# Exploring a nanobody interface with a VOC domain-containing protein

Target, a VOC domain-containing protein from Actinomycetes: MSRFYHVCFVVPDLEAAMRDLSTAAAVEWREPMAASIGEWDYRIVFTAGGEPFIELIEAPPGGPWGDTDEPRFHHLGWWTSDIDAGTDRLAKAGFPQAFSGCPYGRPFAYHHIDSIGGHVELVGHGRQPSFIDAWNPGGDRMPAINEEAHPWNPSH

Starting nanobody: QVQLVESGGGSVQAGGSLRLSCAASGSTDSLEMYGWFRQAPGKEREGVAALNPYEGTAYYADSVKGRFTVSLDNAKNTVYLQMNSLKPEDTALYYCAAAQLFTNRPFEEKFYQYWGQGTQVTVSA

In silico complex, binder last:
Amino acid sequence: MSRFYHVCFVVPDLEAAMRDLSTAAAVEWREPMAASIGEWDYRIVFTAGGEPFIELIEAPPGGPWGDTDEPRFHHLGWWTSDIDAGTDRLAKAGFPQAFSGCPYGRPFAYHHIDSIGGHVELVGHGRQPSFIDAWNPGGDRMPAINEEAHPWNPSH
Amino acid sequence: QVQLVESGGGSVQAGGSLRLSCAASGSTDSLEMYGWFRQAPGKEREGVAALNPYEGTAYYADSVKGRFTVSLDNAKNTVYLQMNSLKPEDTALYYCAAAQLFTNRPFEEKFYQYWGQGTQVTVSA
């Protein structure tokens, strides 16, 4: 089963994007959080109300999210049973890694997909309890790609 | 939600010791950082110690290195600040804080979402 759990946009103004989506579609938001990874600060927010989530990231350019001066689609995200195996699978399939949080103890990675103008994000399934506590309290566990039983075996 | 309640403050003479406690309750299993901050009268609040509860990595401001030790008792969900060799300049209101998301800069307040009410420490000459 291949089900994404969130879509992410990078935005230059987090509160403006939140307000616009609330106005356009009655989107409800959790409270934004400040965070850092490596040398990069960012702000992040997810929608309330369960999956699929909308994620917004506000960050300076030149970090994990590349150019952030203009609003744009960044990624669709999946949980994975094994971040190392998943990133290897994507790279071997011809989807280059744009960024990895793994050197920073953060088990996620972005792999660029030219045909959609954005990325696939894989996130290690072990982070799911923390995600639920922060962004979907009381919510159910979400499915993950099982890398051992997920034979990516395309007729190349 | 997370609630933090500090205790263990009081008055001591210079050179003395105190142990502060911070009892954490609520959704504590996913917290990625605990921090101790202090605010002396007329000064900005400053970070003094922090702890990553998963890795056990502790961080200390230069002004307290070697004198303060931060630790966690997972069974009680309680963070401790052991303060030894106290000086009058350690007099402050001490706050426990917790962060939902990890930070490399654990002494910056913007990364912490949960805060206790503070406990007073007074060190007389």
């Amino acid at each position: 089963m291949s089900r994404f759990y969130h879509v992410c946009f990078v935005v230059p103004d987090l509160e403006a994007a939140m307000r616009d989506l609330s106005t356009a579609a009655a989107v409800e938001w959790r409270e934004p959080m400040a965070a850092s990874i490596g040398e990069w600060d960012y702000r992040i927010v997810f929608t309330a109300g369960g999956e699929p989530f909308i994620e917004l990231i506000e960050a300076p350019p030149g970090g994990p999210w590349g150019d952030t001066d203009e609003p744009r689609f960044h990624h669709l995200g999946w949980w994975t049973s094994d971040i190392d195996a998943g990133t290897d699978r994507l790279a071997k399939a011809g989807f280059p890694q744009a960024f990895s949080g793994c050197p920073y103890g953060r088990p996620f990675a972005y792999h660029h997909i030219d045909s959609i103008g954005g990325h696939v994000e894989l996130v290690g399934h072990g982070r799911q309890p923390s995600f639920i506590d922060a962004w979907n309290p009381g919510g159910d566990r979400m499915p993950a790609i099982n890398e051992e039983a997920h034979p990516w075996n395309p007729s190349h | 939600q997370v609630q933090l309640v500090e205790s263990g403050g009081g008055s001591v003479q210079a050179g003395g010791s105190l142990r502060l406690s911070c009892a954490a309750s609520g959704s504590t299993d996913s917290l990625e950082m605990y921090g101790w901050f202090r605010q002396a009268p007329g000064k900005e609040r400053e970070g003094v110690a922090a702890l990553n509860p998963y890795e056990g990595t502790a961080y200390y401001a230069d002004s307290v290195k070697g004198r303060f030790t931060v630790s966690l008792d997972n069974a009680k969900n309680t963070v401790y600040l052991q303060m030894n060799s106290l000086k009058p300049e350690d007099t402050a209101l001490y706050y426990c804080a917790a962060a939902q998301l990890f930070t490399n800069r654990p002494f910056e307040e913007k990364f912490y979402q949960y805060w206790g009410q503070g406990t007073q420490v007074t060190v007389s000459a």

The target site includes a strand-and-loop stretch from Met33 to Tyr42, a loop from Tyr104 to Arg106, and a helical patch from Arg127 to Ala134. The nanobody initially meets it through its CDR1 and CDR3 loops. Numbering is sequential along each chain.

All structures and binding outcomes here are computed, and none comes from an assay. Each design makes one replacement in the baseline, the best nanobody so far.

## 1. Valine in place of Gln113

Q: Gln113 in CDR3 only grazes target Met33 and Ala34. Where does a valine design stand against the baseline?

A: Behind it in predicted binding, with no reliable pose. Such faint contacts do not explain the loss.

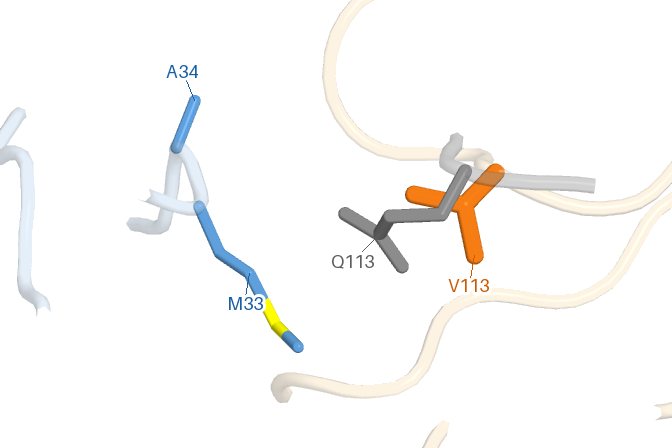
Valine (orange) in place of Gln113 (gray), with target Met33 and Ala34 in blue. Dashes in these pictures mark polar contacts in a single prediction; some don't hold up in repeat predictions, and the text doesn't count them.

## 2. Tryptophan in place of Phe102

Q: Phe102 in CDR3 brushes target Ala35, Ser36 and Arg106. Which way does binding move with tryptophan?

A: Downward, the prediction says, and no convincing pose emerges. The larger ring may be hard to accommodate.

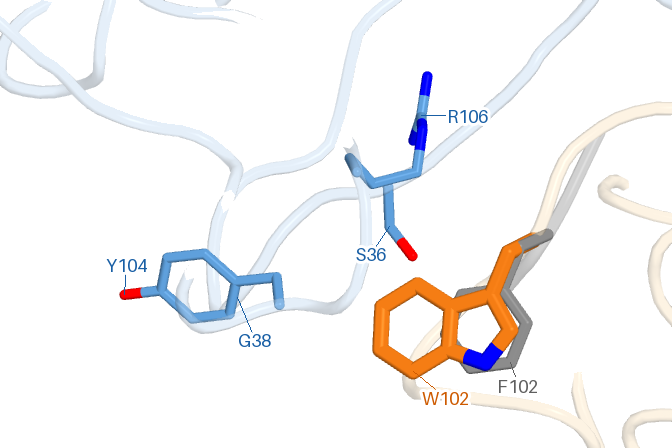
Tryptophan in place of Phe102, with target Ser36, Gly38, Tyr104 and Arg106.

## 3. Leucine in place of Gln113

Q: Is leucine bad news at binder position 113, where glutamine skims target Met33 and Ala34?

A: Yes, predicted binding falls and the pose is uncertain. Since valine also loses, this position may prefer a polar side chain.

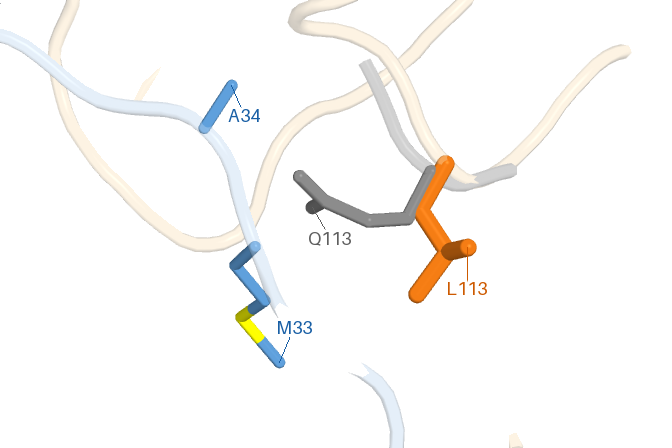
Leucine in place of Gln113, with target Met33 and Ala34.

## 4. Isoleucine in place of Gln100

Q: Gln100 in CDR3 rests against target Met33 and Ala134. How does an isoleucine design compare?

A: About level in predicted binding, so the baseline stays. Isoleucine keeps Met33 but loses Ala134, while binder Asp29 gains a backbone hydrogen bond to target Ser130. These changes may cancel.

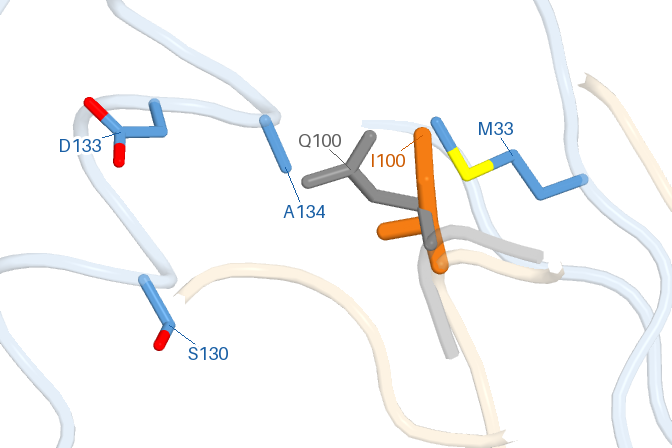
Isoleucine in place of Gln100, with target Met33, Ser130, Asp133 and Ala134.

## 5. Lysine in place of Glu32

Q: Glu32 in CDR1 forms a salt bridge with target Arg127. If it becomes lysine, where does binding go?

A: Down, as modelled, with no dependable pose. Reversing the charge probably turns attraction to Arg127 into repulsion.

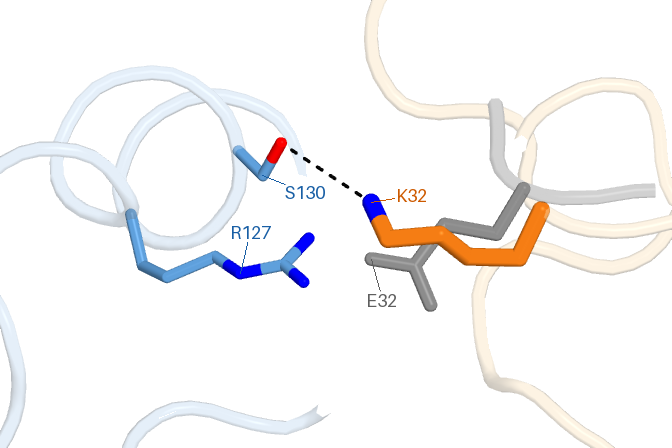
Lysine in place of Glu32, with target Arg127 and Ser130.

## 6. Tryptophan in place of Arg105

Q: Arg105 in CDR3 makes a salt bridge with target Asp41. Does tryptophan hurt?

A: Yes, binding is predicted to weaken, and the nanobody's placement is unclear. A bulky neutral ring cannot supply the charge pairing, which likely explains the drop.

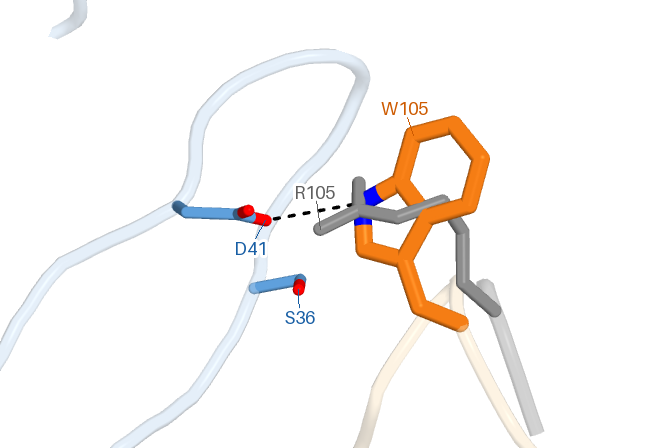
Tryptophan in place of Arg105, with target Ser36 and Asp41.

## 7. Lysine in place of Arg105

Q: Where does the design stand if lysine replaces that same arginine, the partner of target Asp41?

A: Ahead in predicted binding, and it becomes the baseline. Lys105 keeps the salt bridge and also lies against Asp41. The shorter positive side chain may fit more snugly, even though binder Glu108 now brings a like charge near Asp41.

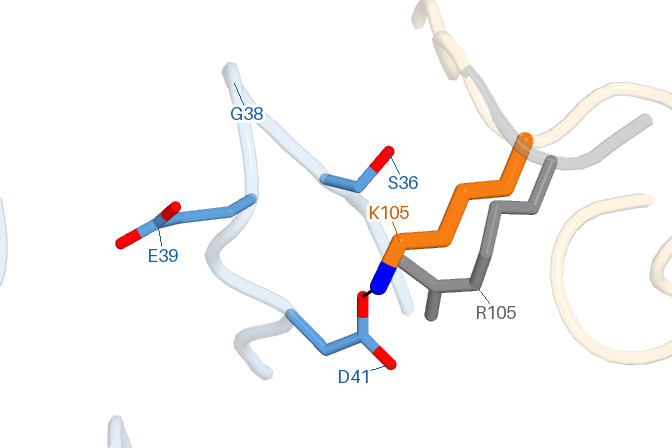
Lysine in place of Arg105, with target Ser36, Gly38, Glu39 and Asp41.

## 8. Tyrosine in place of Glu55

Q: Glu55 in CDR2 has no lasting contact with the target. Which direction does binding take with tyrosine?

A: Downward in the computation, without a trustworthy pose. No lost contact of Glu55 accounts for this.

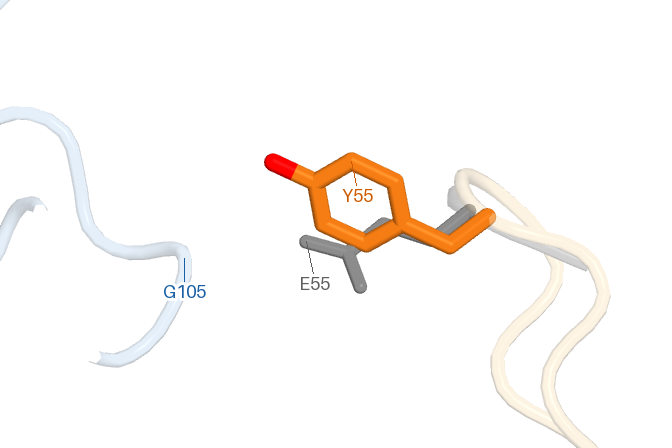
Tyrosine in place of Glu55, with target Gly105.

## 9. Leucine in place of Glu55

Q: Is leucine a setback at binder position 55, where glutamate has no regular target partner?

A: Yes, expected binding drops and the pose is again unresolved. Both replacements remove a negative charge, which may matter even without direct contact.

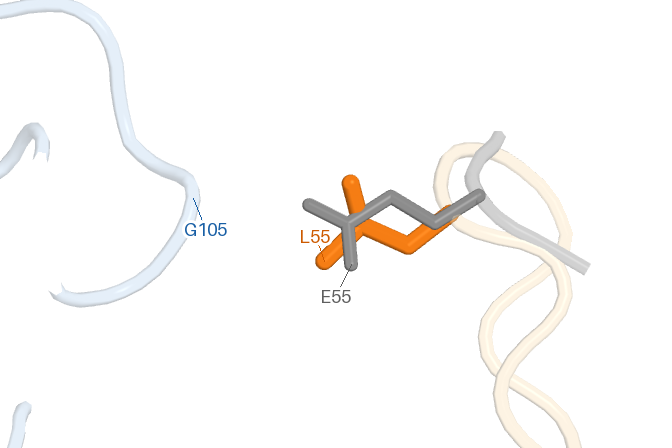
Leucine in place of Glu55, with target Gly105.

## 10. Glutamine in place of Asn104

Q: Asn104 in CDR3 hydrogen-bonds to target Ser36 and the backbone of Gly38, and nestles against that glycine. Where does glutamine leave the design?

A: Ahead in modelled binding, so it is carried forward. Gln104 keeps only the Gly38 hydrogen bond. Binder Lys105 trades its packing against Asp41 for packing against target Glu39 and a hydrogen bond to its backbone. The longer side chain may let the loop settle more favorably.

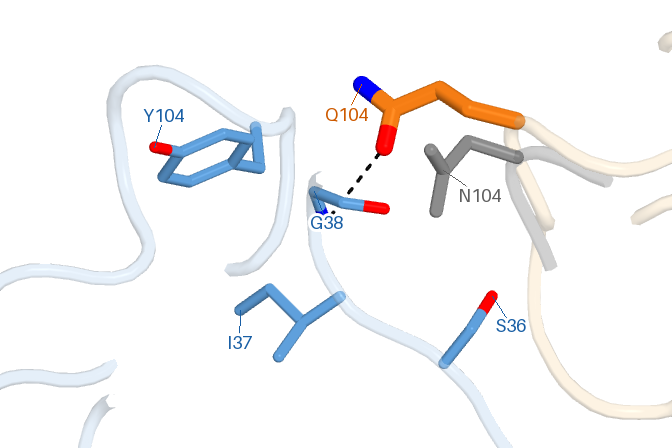
Glutamine in place of Asn104, with target Ser36, Ile37, Gly38 and Tyr104.

## 11. Glutamine in place of Phe111

Q: Phe111 in CDR3 lies across target Ala34, Ala35, Ser36 and Asp41. How does binding shift with glutamine?

A: Steeply downward, by prediction, with no credible pose. The ring probably covers this strand of mostly small residues in a way that a flexible, polar side chain cannot.

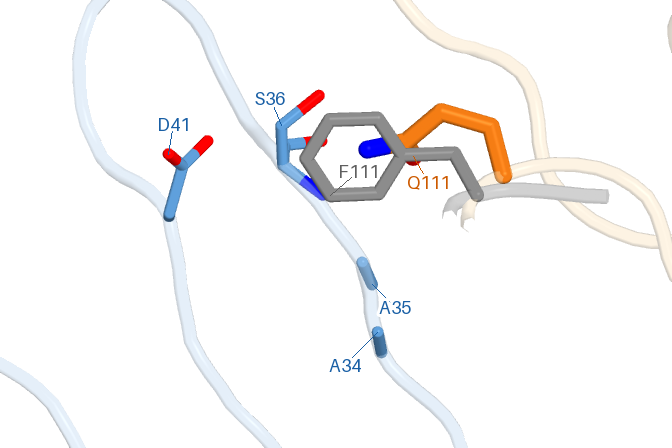
Glutamine in place of Phe111, with target Ala34, Ala35, Ser36 and Asp41.

## 12. Leucine in place of Gln104

Q: Binder Gln104 hydrogen-bonds to the backbone of target Gly38. Is leucine bad news?

A: Neither good nor bad: predicted binding is about the same, and glutamine stays. Leucine makes only glancing contact with target Ser36 and Gly38, suggesting that the hydrogen bond is dispensable.

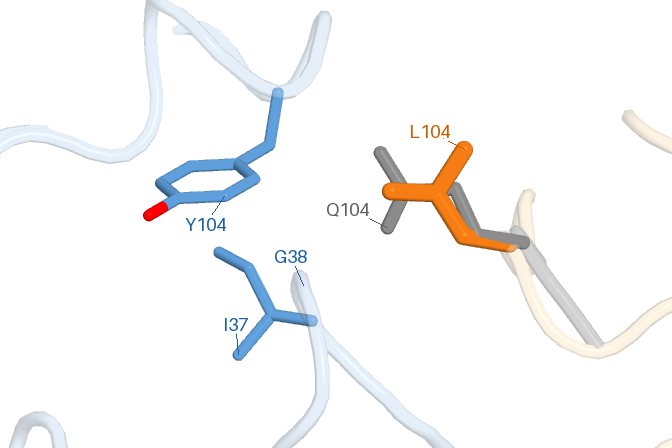
Leucine in place of Gln104, with target Ile37, Gly38 and Tyr104.

## 13. Leucine in place of Gln100

Q: Binder Gln100 still sits against target Met33 and Ala134. How does leucine fare against the baseline?

A: It leads in computed binding and is kept. Leu100 leaves Met33 to press against Ser130, Asp133 and Ala134. In CDR1, Ser27 swaps packing for a hydrogen bond with target Asp133, while Ser30 and Glu32 gain packing against target Pro129 and Arg127, respectively. Binder Phe111 loses touch with Asp41. Since isoleucine brings no gain in an earlier baseline, fit against the helix may matter more than hydrophobicity alone.

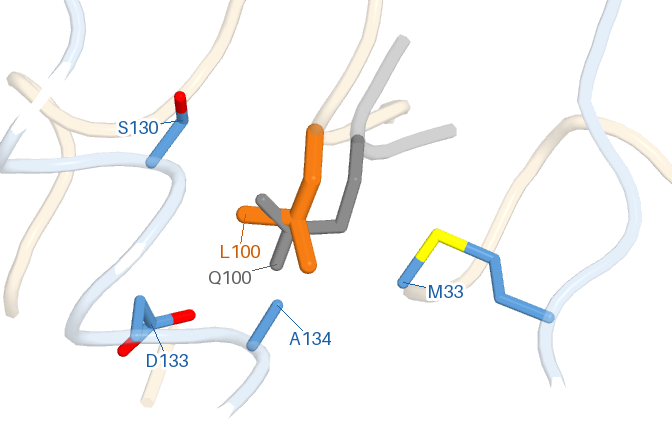
Leucine in place of Gln100, with target Met33, Ser130, Asp133 and Ala134.

## 14. Serine in place of Glu55

Q: Binder Glu55 remains without a consistent target contact. Supposing it becomes serine, which way does binding go?

A: Sharply down, according to the prediction. Serine finds no steady partner either, and binder Ser30 loses contact with target Pro129. That hardly explains so large a fall; glutamate may act indirectly, through charge or loop shape.

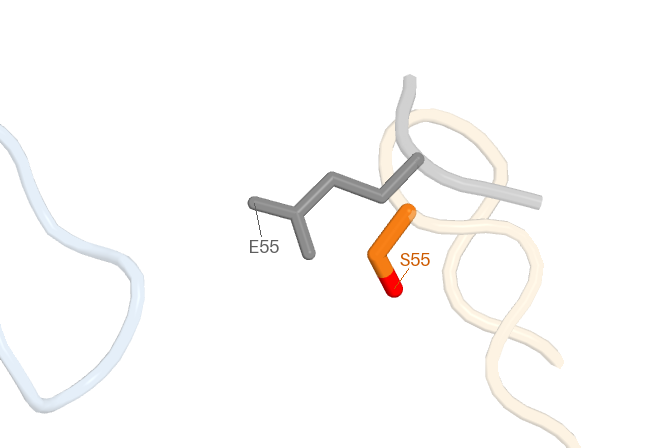
Serine in place of Glu55, with no target residue near enough to be drawn.

## 15. Alanine in place of Ser30

Q: Ser30 in CDR1 touches target Pro129, Ser130 and Asp133. Does alanine do harm?

A: No, predicted binding improves, making this the baseline. Ala30 keeps Pro129 and Asp133 but gives up Ser130. A methyl group may suit the nonpolar proline ring better than a hydroxyl does.

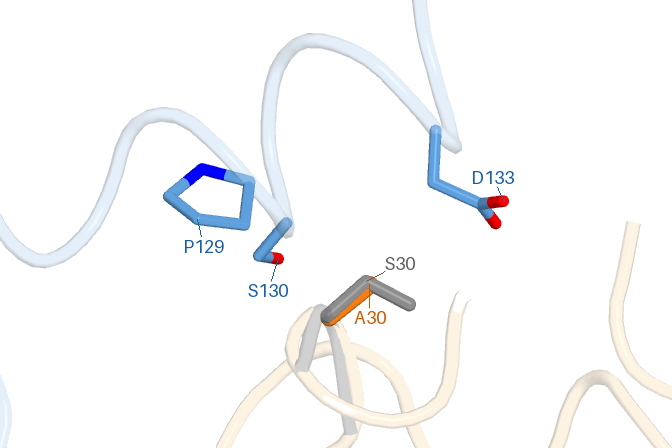
Alanine in place of Ser30, with target Pro129, Ser130 and Asp133.

## What the predictions favor

The best design overall carries Ala30, Leu100, Gln104 and Lys105. It is predicted to bind far better than the starting nanobody, and its interface is modelled with confidence.

Final sequence: QVQLVESGGGSVQAGGSLRLSCAASGSTDALEMYGWFRQAPGKEREGVAALNPYEGTAYYADSVKGRFTVSLDNAKNTVYLQMNSLKPEDTALYYCAAALLFTQKPFEEKFYQYWGQGTQVTVSA

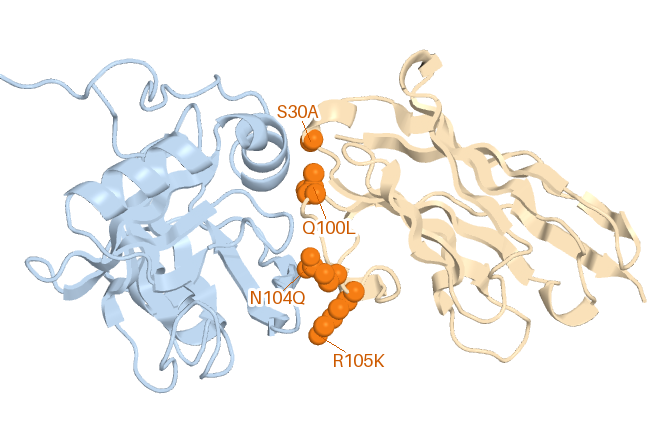
The whole final complex, with the target pale blue, the binder pale orange and side chains that differ from the start as orange spheres.

Along the target's strand-and-loop stretch, the predictions favor an aromatic ring at binder position 111, covering Ala34 to Ser36, and a positive charge at 105, preferably lysine, which joins binder Lys110 in pairing with Asp41. At binder position 104, glutamine improves on asparagine, and leucine does about as well as glutamine.

Against the helical patch, they favor leucine at binder position 100, a small nonpolar alanine at 30, and glutamate at 32 opposite target Arg127.

In the binder, they argue against reversing the charge at 32, putting tryptophan at 102 or 105, or putting valine or leucine at 113. Above all, they favor keeping Phe111 and Glu55, although the latter has no steady contact to explain its value.